# Shaping a minibinder against a bacterial methionine sulfoxide reductase

The starting design is an 87-residue, four-helix minibinder lying across a loop-rich face of a bacterial peptide-methionine (R)-S-oxide reductase. No assay lies behind what follows: structures and outcomes alike are model predictions.

Target: MKKDKEYWKKNLDKMSYEVLRNAATEMPFSGKYNMFFDNGLYKCKGCGNVLFDSKSKFDSGCGWPSFDECIKGSIIYKEDNSLNRKRTEILCSNCDGHLGHVFDDGPTETGLRYCVNSASLNFKKD

Starting binder: QFEGLSPKQRKIAEAVEKVAEEQMKIVEKLAKKAKKEGMSQEELSKEVQKAEEKTGLQEELEELLEELREEGLEEIPKYILYKIYGQ

Here is the predicted structure of the unmutated complex.
């Protein structure tokens, strides 16, 4: 999905625009999905691509929504060496919106922790 | 990167950093209180959200991020916020 900056500015609130398009990070513990565990699907707030199932969501205590698995094919992975840290950036596969990072320190059988900004997500109940 | 910024651009970037640092001081204080008092993570999140509304820091941050965008420095917030928030 290809859209220009004006489309994203018009269709996203300020913080969602900064996260999705400029790779900003929301303040920890501030996001509406941080301690949210209703059953349903998490979609990219920019384009509506389905990214995560609530069944994969867990409380990491880190201050951001955390998932141990993504919907197959929904995520692009990109190396991020900023700030002398080796991290794996996660992007929406449809619109390239920045979502957050994935780590291999997850507590469940997948061993993964997708650490995602609430500002990049929209929830659809059941 | 901050290197090569004009004095005006540097001032805006430094203001973003200062606001984000102030936000994290509040978060750290509330997290310490939460641990001492046995607050749930849900209660901690609510207290953080109340502090953001009371202080206006999130609104100030968003205005400063818009100023950086107008200066053509759209990628600077990535480095500042990664450093300070720690995602």
């Amino acid at each position: 999905m290809k859209k220009d900056k004006e489309y994203w500015k018009k269709n996203l609130d300020k913080m969602s625009y900064e996260v999705l398009r400029n790779a900003a990070t929301e303040m920890p513990f501030s996001g509406k999905y941080n301690m949210f565990f209703d059953n349903g699907l998490y979609k990219c707030k920019g384009c509506g691509n389905v990214l995560f199932d609530s069944k994969s969501k867990f409380d990491s205590g880190c201050g951001w929504p955390s998932f141990d698995e993504c919907i197959k094919g929904s995520i692009i992975y990109k190396e991020d060496n900023s700030l002398n840290r080796k991290r794996t950036e996660i992007l929406c596969s449809n619109c390239d919106g920045h979502l957050g990072h994935v780590f291999d320190d997850g507590p469940t059988e997948t061993g993964l922790r997708y650490c995602v900004n609430s500002a990049s997500l929209n929830f659809k109940k059941d | 990167q901050f290197e090569g910024l004009s004095p005006k651009q540097r001032k805006i970037a430094e203001a973003v950093e200062k606001v984000a640092e102030e936000q994290m001081k509040i978060v750290e204080k509330l997290a310490k209180k939460a641990k001492k008092e046995g607050m749930s993570q849900e209660e901690l999140s609510k207290e953080v959200q109340k502090a953001e509304e009371k202080t206006g820091l999130q609104e100030e941050l968003e205005e400063l991020l818009e100023e950086l965008r107008e200066e053509g420095l759209e990628e600077i917030p990535k480095y500042i916020l990664y450093k300070i928030y720690g995602q």

Binder helices 1 and 2 cover the target loop around M27, P28 and F29. Helix 3 faces target K14, Y17 and E18. Helix 4 runs past target A23 to P28, and the binder's last residue, Q87, reaches target W64 and C115. Each candidate is built on, and compared with, the best design so far, the reference.

## L65→N and Y85→N

L65→N with Y85→N yields a binder predicted to grip the target far less firmly than the reference. Binder L65 in helix 3 rests against target E18, while Y85 in helix 4 spreads over target T25 to P28. With the asparagines, the model finds no convincing placement. Losing hydrophobic surface is a likely cause, though either substitution could be responsible.

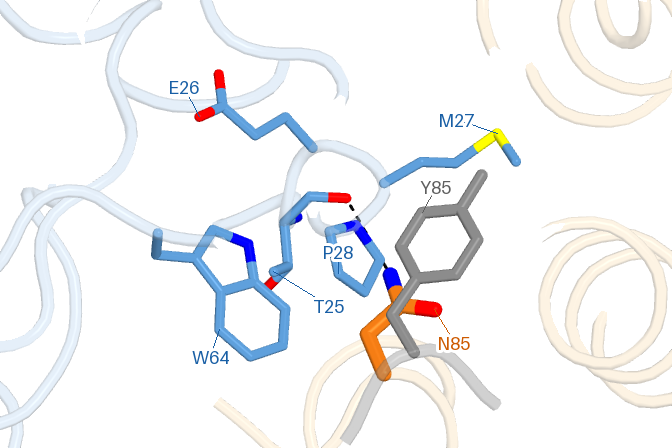
Y85→N beside target T25 to P28 and W64, with the old side chain gray, the new one orange and target residues blue. The close-ups each come from a single predicted structure, whose polar contacts are dashed; the text follows the consensus of the predictions, so the two can differ.

## V27→S

The V27→S form is predicted to perform worse than the reference. The valine in helix 1 lies against target M27 and F29; serine instead hydrogen-bonds to the target's P28 backbone. The binder shifts, gaining backbone hydrogen bonds through its Q41 but losing those made by its S45 and Q49. The new bonds apparently do not make up for a nonpolar fit.

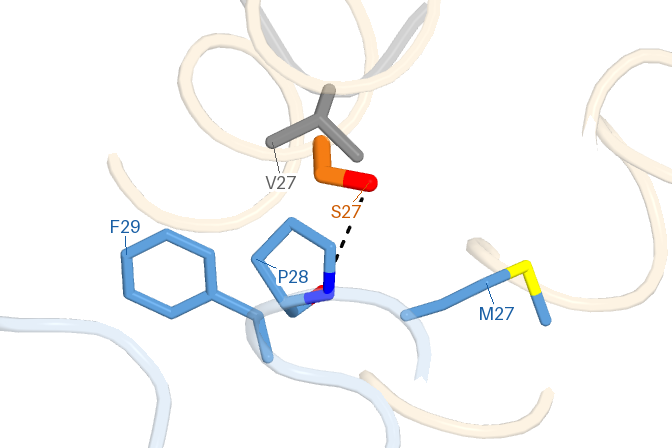
V27→S with target M27, P28 and F29.

## R69→H and E74→Y

Together, R69→H and E74→Y decrease the computed affinity. In helix 3, histidine reduces the arginine's salt bridge with target E18 to a hydrogen bond. In helix 4, tyrosine gives up the glutamate's bridge to target K5 and only grazes the surface. The binder's E66 also loses target K14, so weaker charge pairing may explain the result.

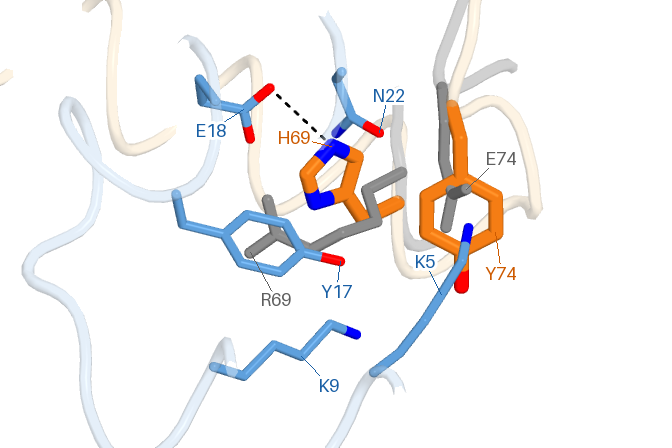
R69→H and E74→Y with target K5, K9, Y17, E18 and N22.

## Y82→E

The Y82→E substitution seems to help predicted binding. The tyrosine in helix 4 hydrogen-bonds to the target's A23 backbone and leans on its R87 and H101. Glutamate forms a salt bridge with that arginine, and binder K78 now pairs with target D80. These attractions presumably outweigh the like charges brought close, including the new glutamate and target D80. This candidate becomes the reference.

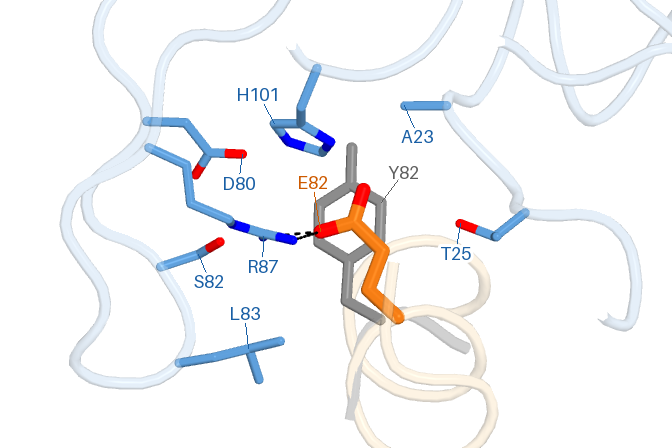
Y82→E with target A23, D80, R87 and H101.

## K83→I and G86→V

With K83→I and G86→V in place, the binder is expected to bind much worse. The lysine in helix 4 lies along target L83; isoleucine scarcely reaches it, while the valine in the terminal loop takes up the contact. Binder L65 also leaves target E18. Branched side chains may strain this end of the binder, but the contacts do not account for so large a drop.

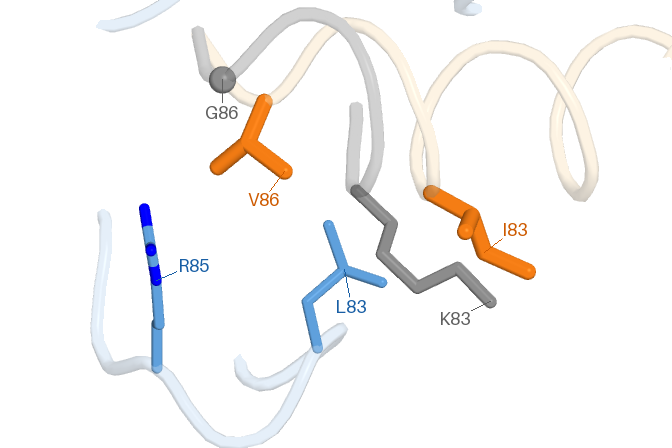
K83→I and G86→V with target L83 and R85.

## S45→Q and Y79→L

The S45→Q, Y79→L variant is predicted to bind more avidly than the reference. The serine in helix 2 hydrogen-bonds to target N34. Glutamine keeps that bond, reaches the target's G31 backbone and lies against its F29 and M35. Position 79 in helix 4 only brushes target L83 either way. The glutamine's reach is the more visible explanation, though its effect is not isolated. Both are carried forward.

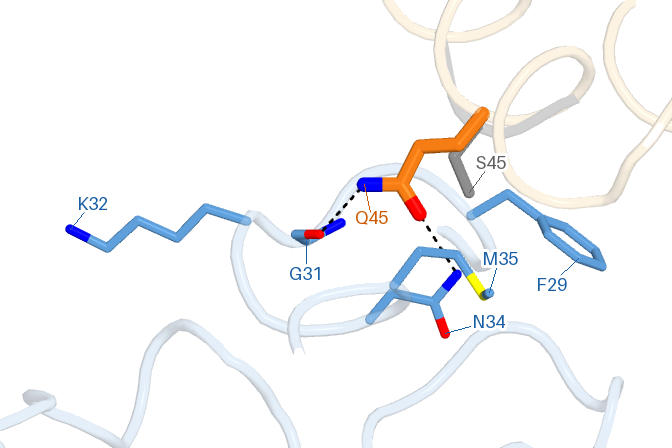
S45→Q with target F29, G31, N34 and M35.

## V16→A and R69→Y

V16→A with R69→Y yields a firmer predicted grip. Position 16 in helix 1 has no lasting target contact before or after. Tyrosine 69 rests on target E18, giving up the arginine's salt bridge but also its closeness to the positive target K9. Relief of that repulsion may contribute, as might an indirect effect of the alanine. The reference now includes both.

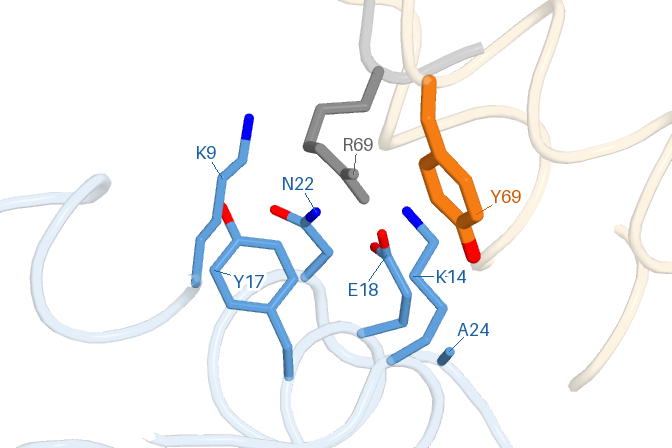
R69→Y with target K9, Y17, E18 and N22.

## E66→I

In the model, the E66→I form performs worse than the reference. The glutamate in helix 3 makes a salt bridge with target K14, which isoleucine can only lean against. That pairing appears to be worth more than escaping the nearby negative charge of target E18.

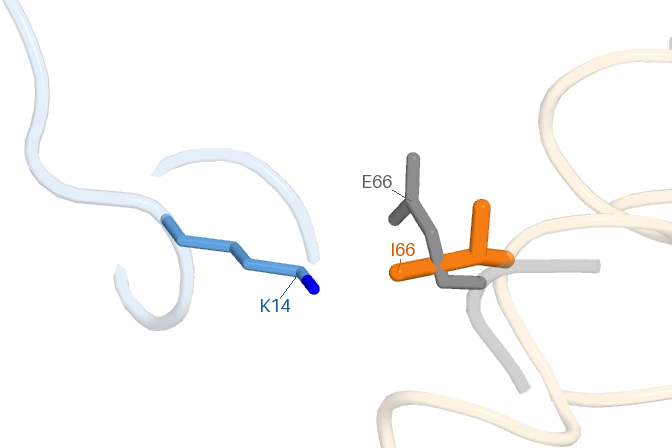
E66→I with target K14.

## E62→D and Y69→H

E62→D with Y69→H lowers the predicted affinity. In helix 3, the shorter aspartate loses a faint touch on target M15. Histidine moves from target E18 to N22, and binder E74 loses its contact with that asparagine. The larger rearrangement is around position 69, but this pair cannot assign the cost.

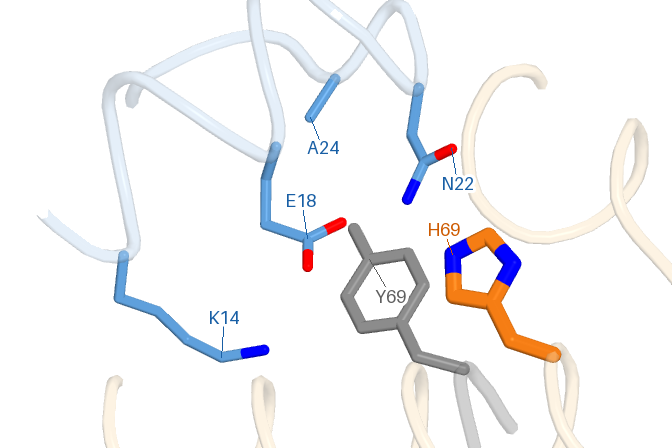
Y69→H with target K14, E18 and N22.

## Q58→E

Q58→E seems to do essentially nothing to predicted binding. The glutamine in helix 3 only skims target M15 and M27, and glutamate makes no lasting contact, so there is probably little to lose. The reference keeps glutamine.

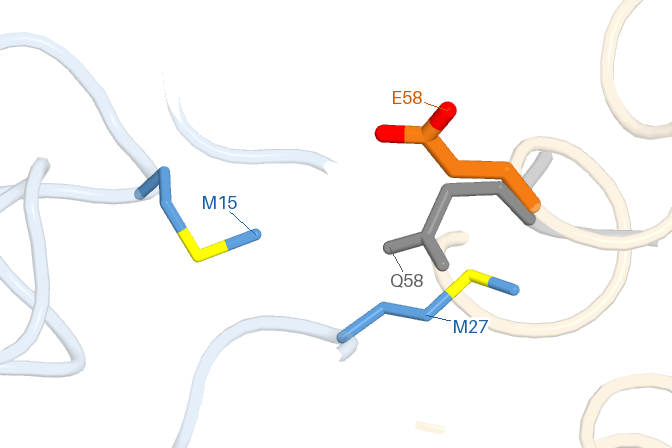
Q58→E with target M15 and M27.

## Q23→L and E42→W

With Q23→L and E42→W, the binder is expected to bind worse. Leucine in helix 1 meets target M27 as the glutamine does, and tryptophan in helix 2 is as marginal to target M35 as the glutamate. The added hydrophobic surface finds no new partner, and the contacts leave the decline unexplained.

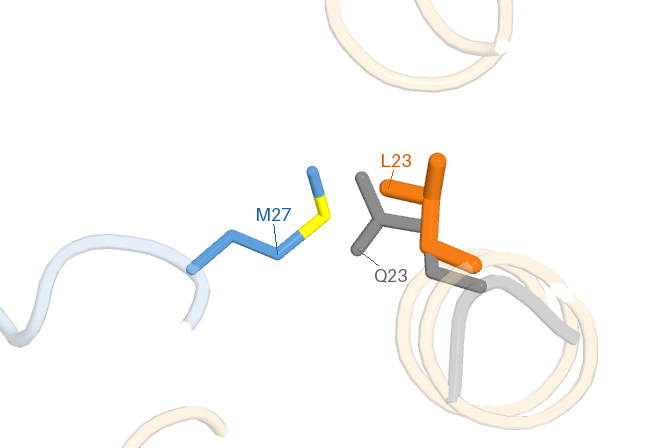
Q23→L with target M27.

## L44→Y and Y69→H

The L44→Y, Y69→H variant is predicted to bind far less avidly than the reference. Tyrosine in helix 2 keeps the leucine's contact with target F29 and adds a bond to its backbone. However, binder Q45 and V48 both lose F29, suggesting crowding, and Q45 loses its bond to target N34. Histidine 69 leaves target E18 without finding another steady partner. Either site could contribute.

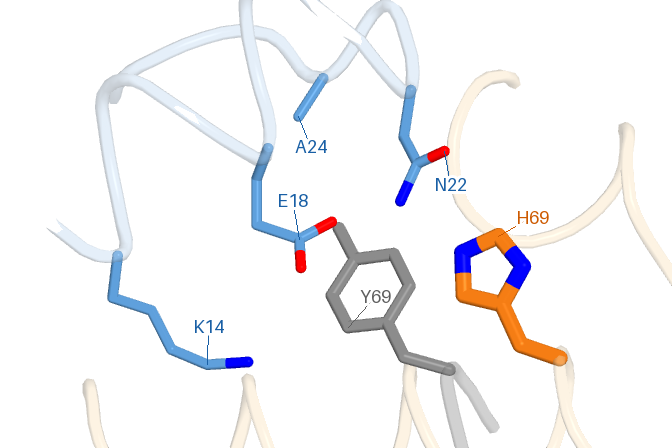
Y69→H with target K14, E18 and N22.

## E52→K and Y69→R

E52→K with Y69→R yields a looser predicted grip. Lysine in helix 2 touches target M27 just as glutamate does, and arginine 69 restores the salt bridge to target E18. The contacts show no clear cause. Extra positive charge may be unwelcome, but we cannot separate the two substitutions.

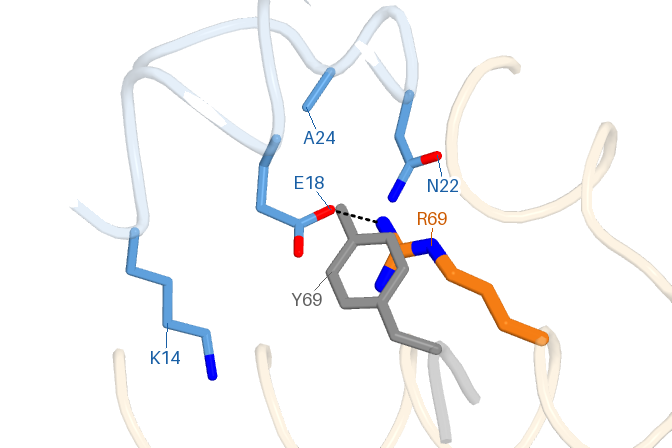
Y69→R with target K14, E18 and N22.

## E82→Q and Y85→M

The E82→Q, Y85→M form is computed to perform far worse than the reference. Glutamine reduces the salt bridge with target R87 to a hydrogen bond. Methionine keeps target T25 and M27 but loses E26, P28 and W64, all of which the tyrosine now covers. Both plausibly weaken the hold of helix 4.

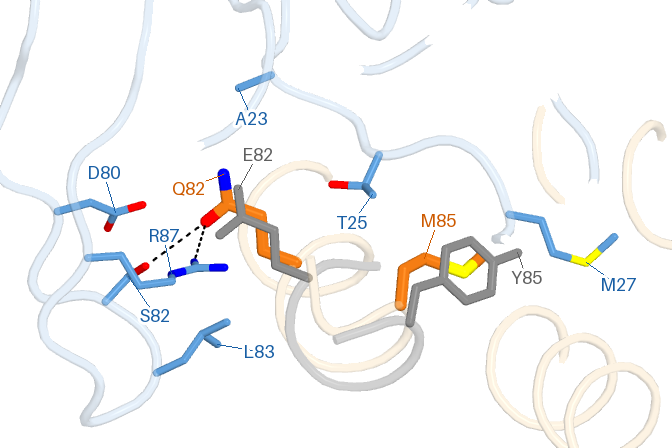
E82→Q and Y85→M with target T25, M27, D80 and R87.

## Y85→K

Y85→K sharply decreases the predicted affinity. The tyrosine covers target T25 to P28 and W64, whereas with lysine the binder has no reliable placement. This lone substitution isolates position 85. Alongside the asparagine and methionine candidates, it suggests that the patch needs a broad aromatic ring.

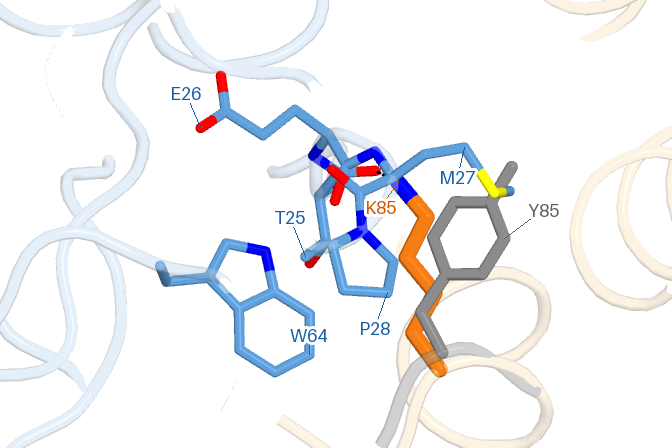
Y85→K with target T25 to P28 and W64.

## E52→D and Q87→R

E52→D with Q87→R seems to leave predicted binding about where it is. Aspartate still touches target M27. The new terminal arginine keeps the glutamine's contacts with target T25, W64, R87, C115 and N117, and adds backbone-mediated hydrogen bonds with target R85 and C115. Those extra bonds bring no net gain in this pair, and neither substitution is kept.

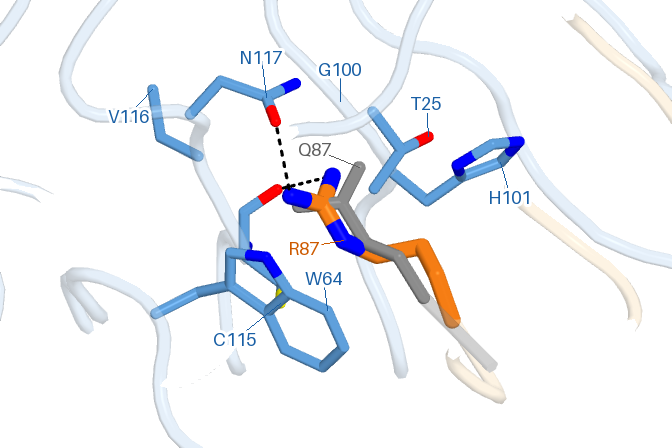
Q87→R with target T25, W64, C115 and N117.

## Y69→H

With Y69→H alone, the binder is expected to bind much worse. Histidine hydrogen-bonds to target E18 and N22 but lacks the tyrosine's packing on E18. Binder E74 loses target N22, and binder Y85 loses target W64. Every histidine candidate at this position falls behind, whatever bonds it makes, so the larger ring may seat the binder better. The contacts do not explain why the drop is smaller alongside E62→D.

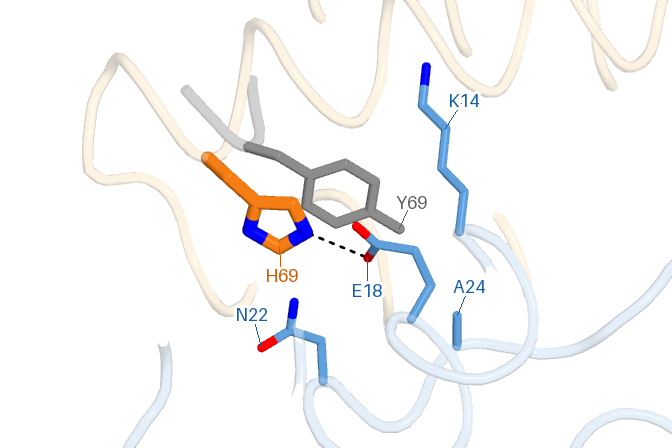
Y69→H with target K14, E18 and N22.

## What this target wants

The best design carries V16→A, S45→Q, R69→Y, Y79→L and Y82→E. It has a confidently modelled interface and is predicted to bind far better than the start.

Final binder: QFEGLSPKQRKIAEAAEKVAEEQMKIVEKLAKKAKKEGMSQEELQKEVQKAEEKTGLQEELEELLEELYEEGLEEIPKLILEKIYGQ

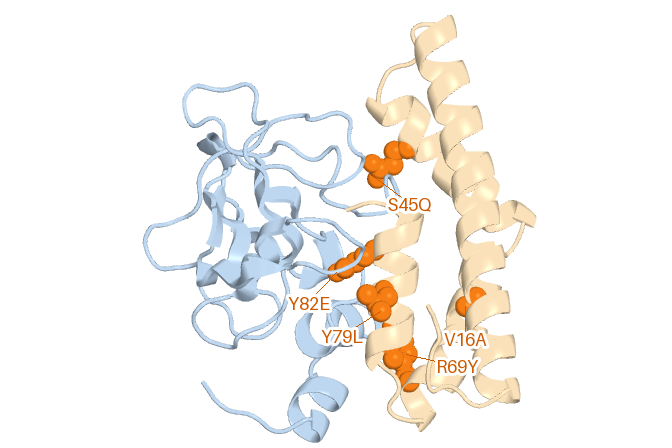
The final complex, with the target pale blue, the binder pale orange and side chains that differ from the start as orange spheres.

The predictions favor tyrosine at binder position 85, over target T25 to P28 and W64, and tyrosine at 69, against target E18. Around target F29, they favor the nonpolar binder residues V27, L44 and V48, with Q45 reaching target G31 and N34. They favor binder glutamates facing the target's positive charges: E82 with R87, E66 with K14 and, less certainly, E74 with K5. Binder position 58 tolerates glutamate, and 52 and 87 jointly tolerate aspartate and arginine.

The predictions argue against giving up the ring at binder position 85, and against histidine at 69 or serine at 27. On the evidence of paired substitutions only, they also discourage extra bulk at 44, branched residues at 83 and 86, and added hydrophobicity at 23 and 42. On this surface, a new hydrogen bond is a poor trade when it displaces well-fitted packing.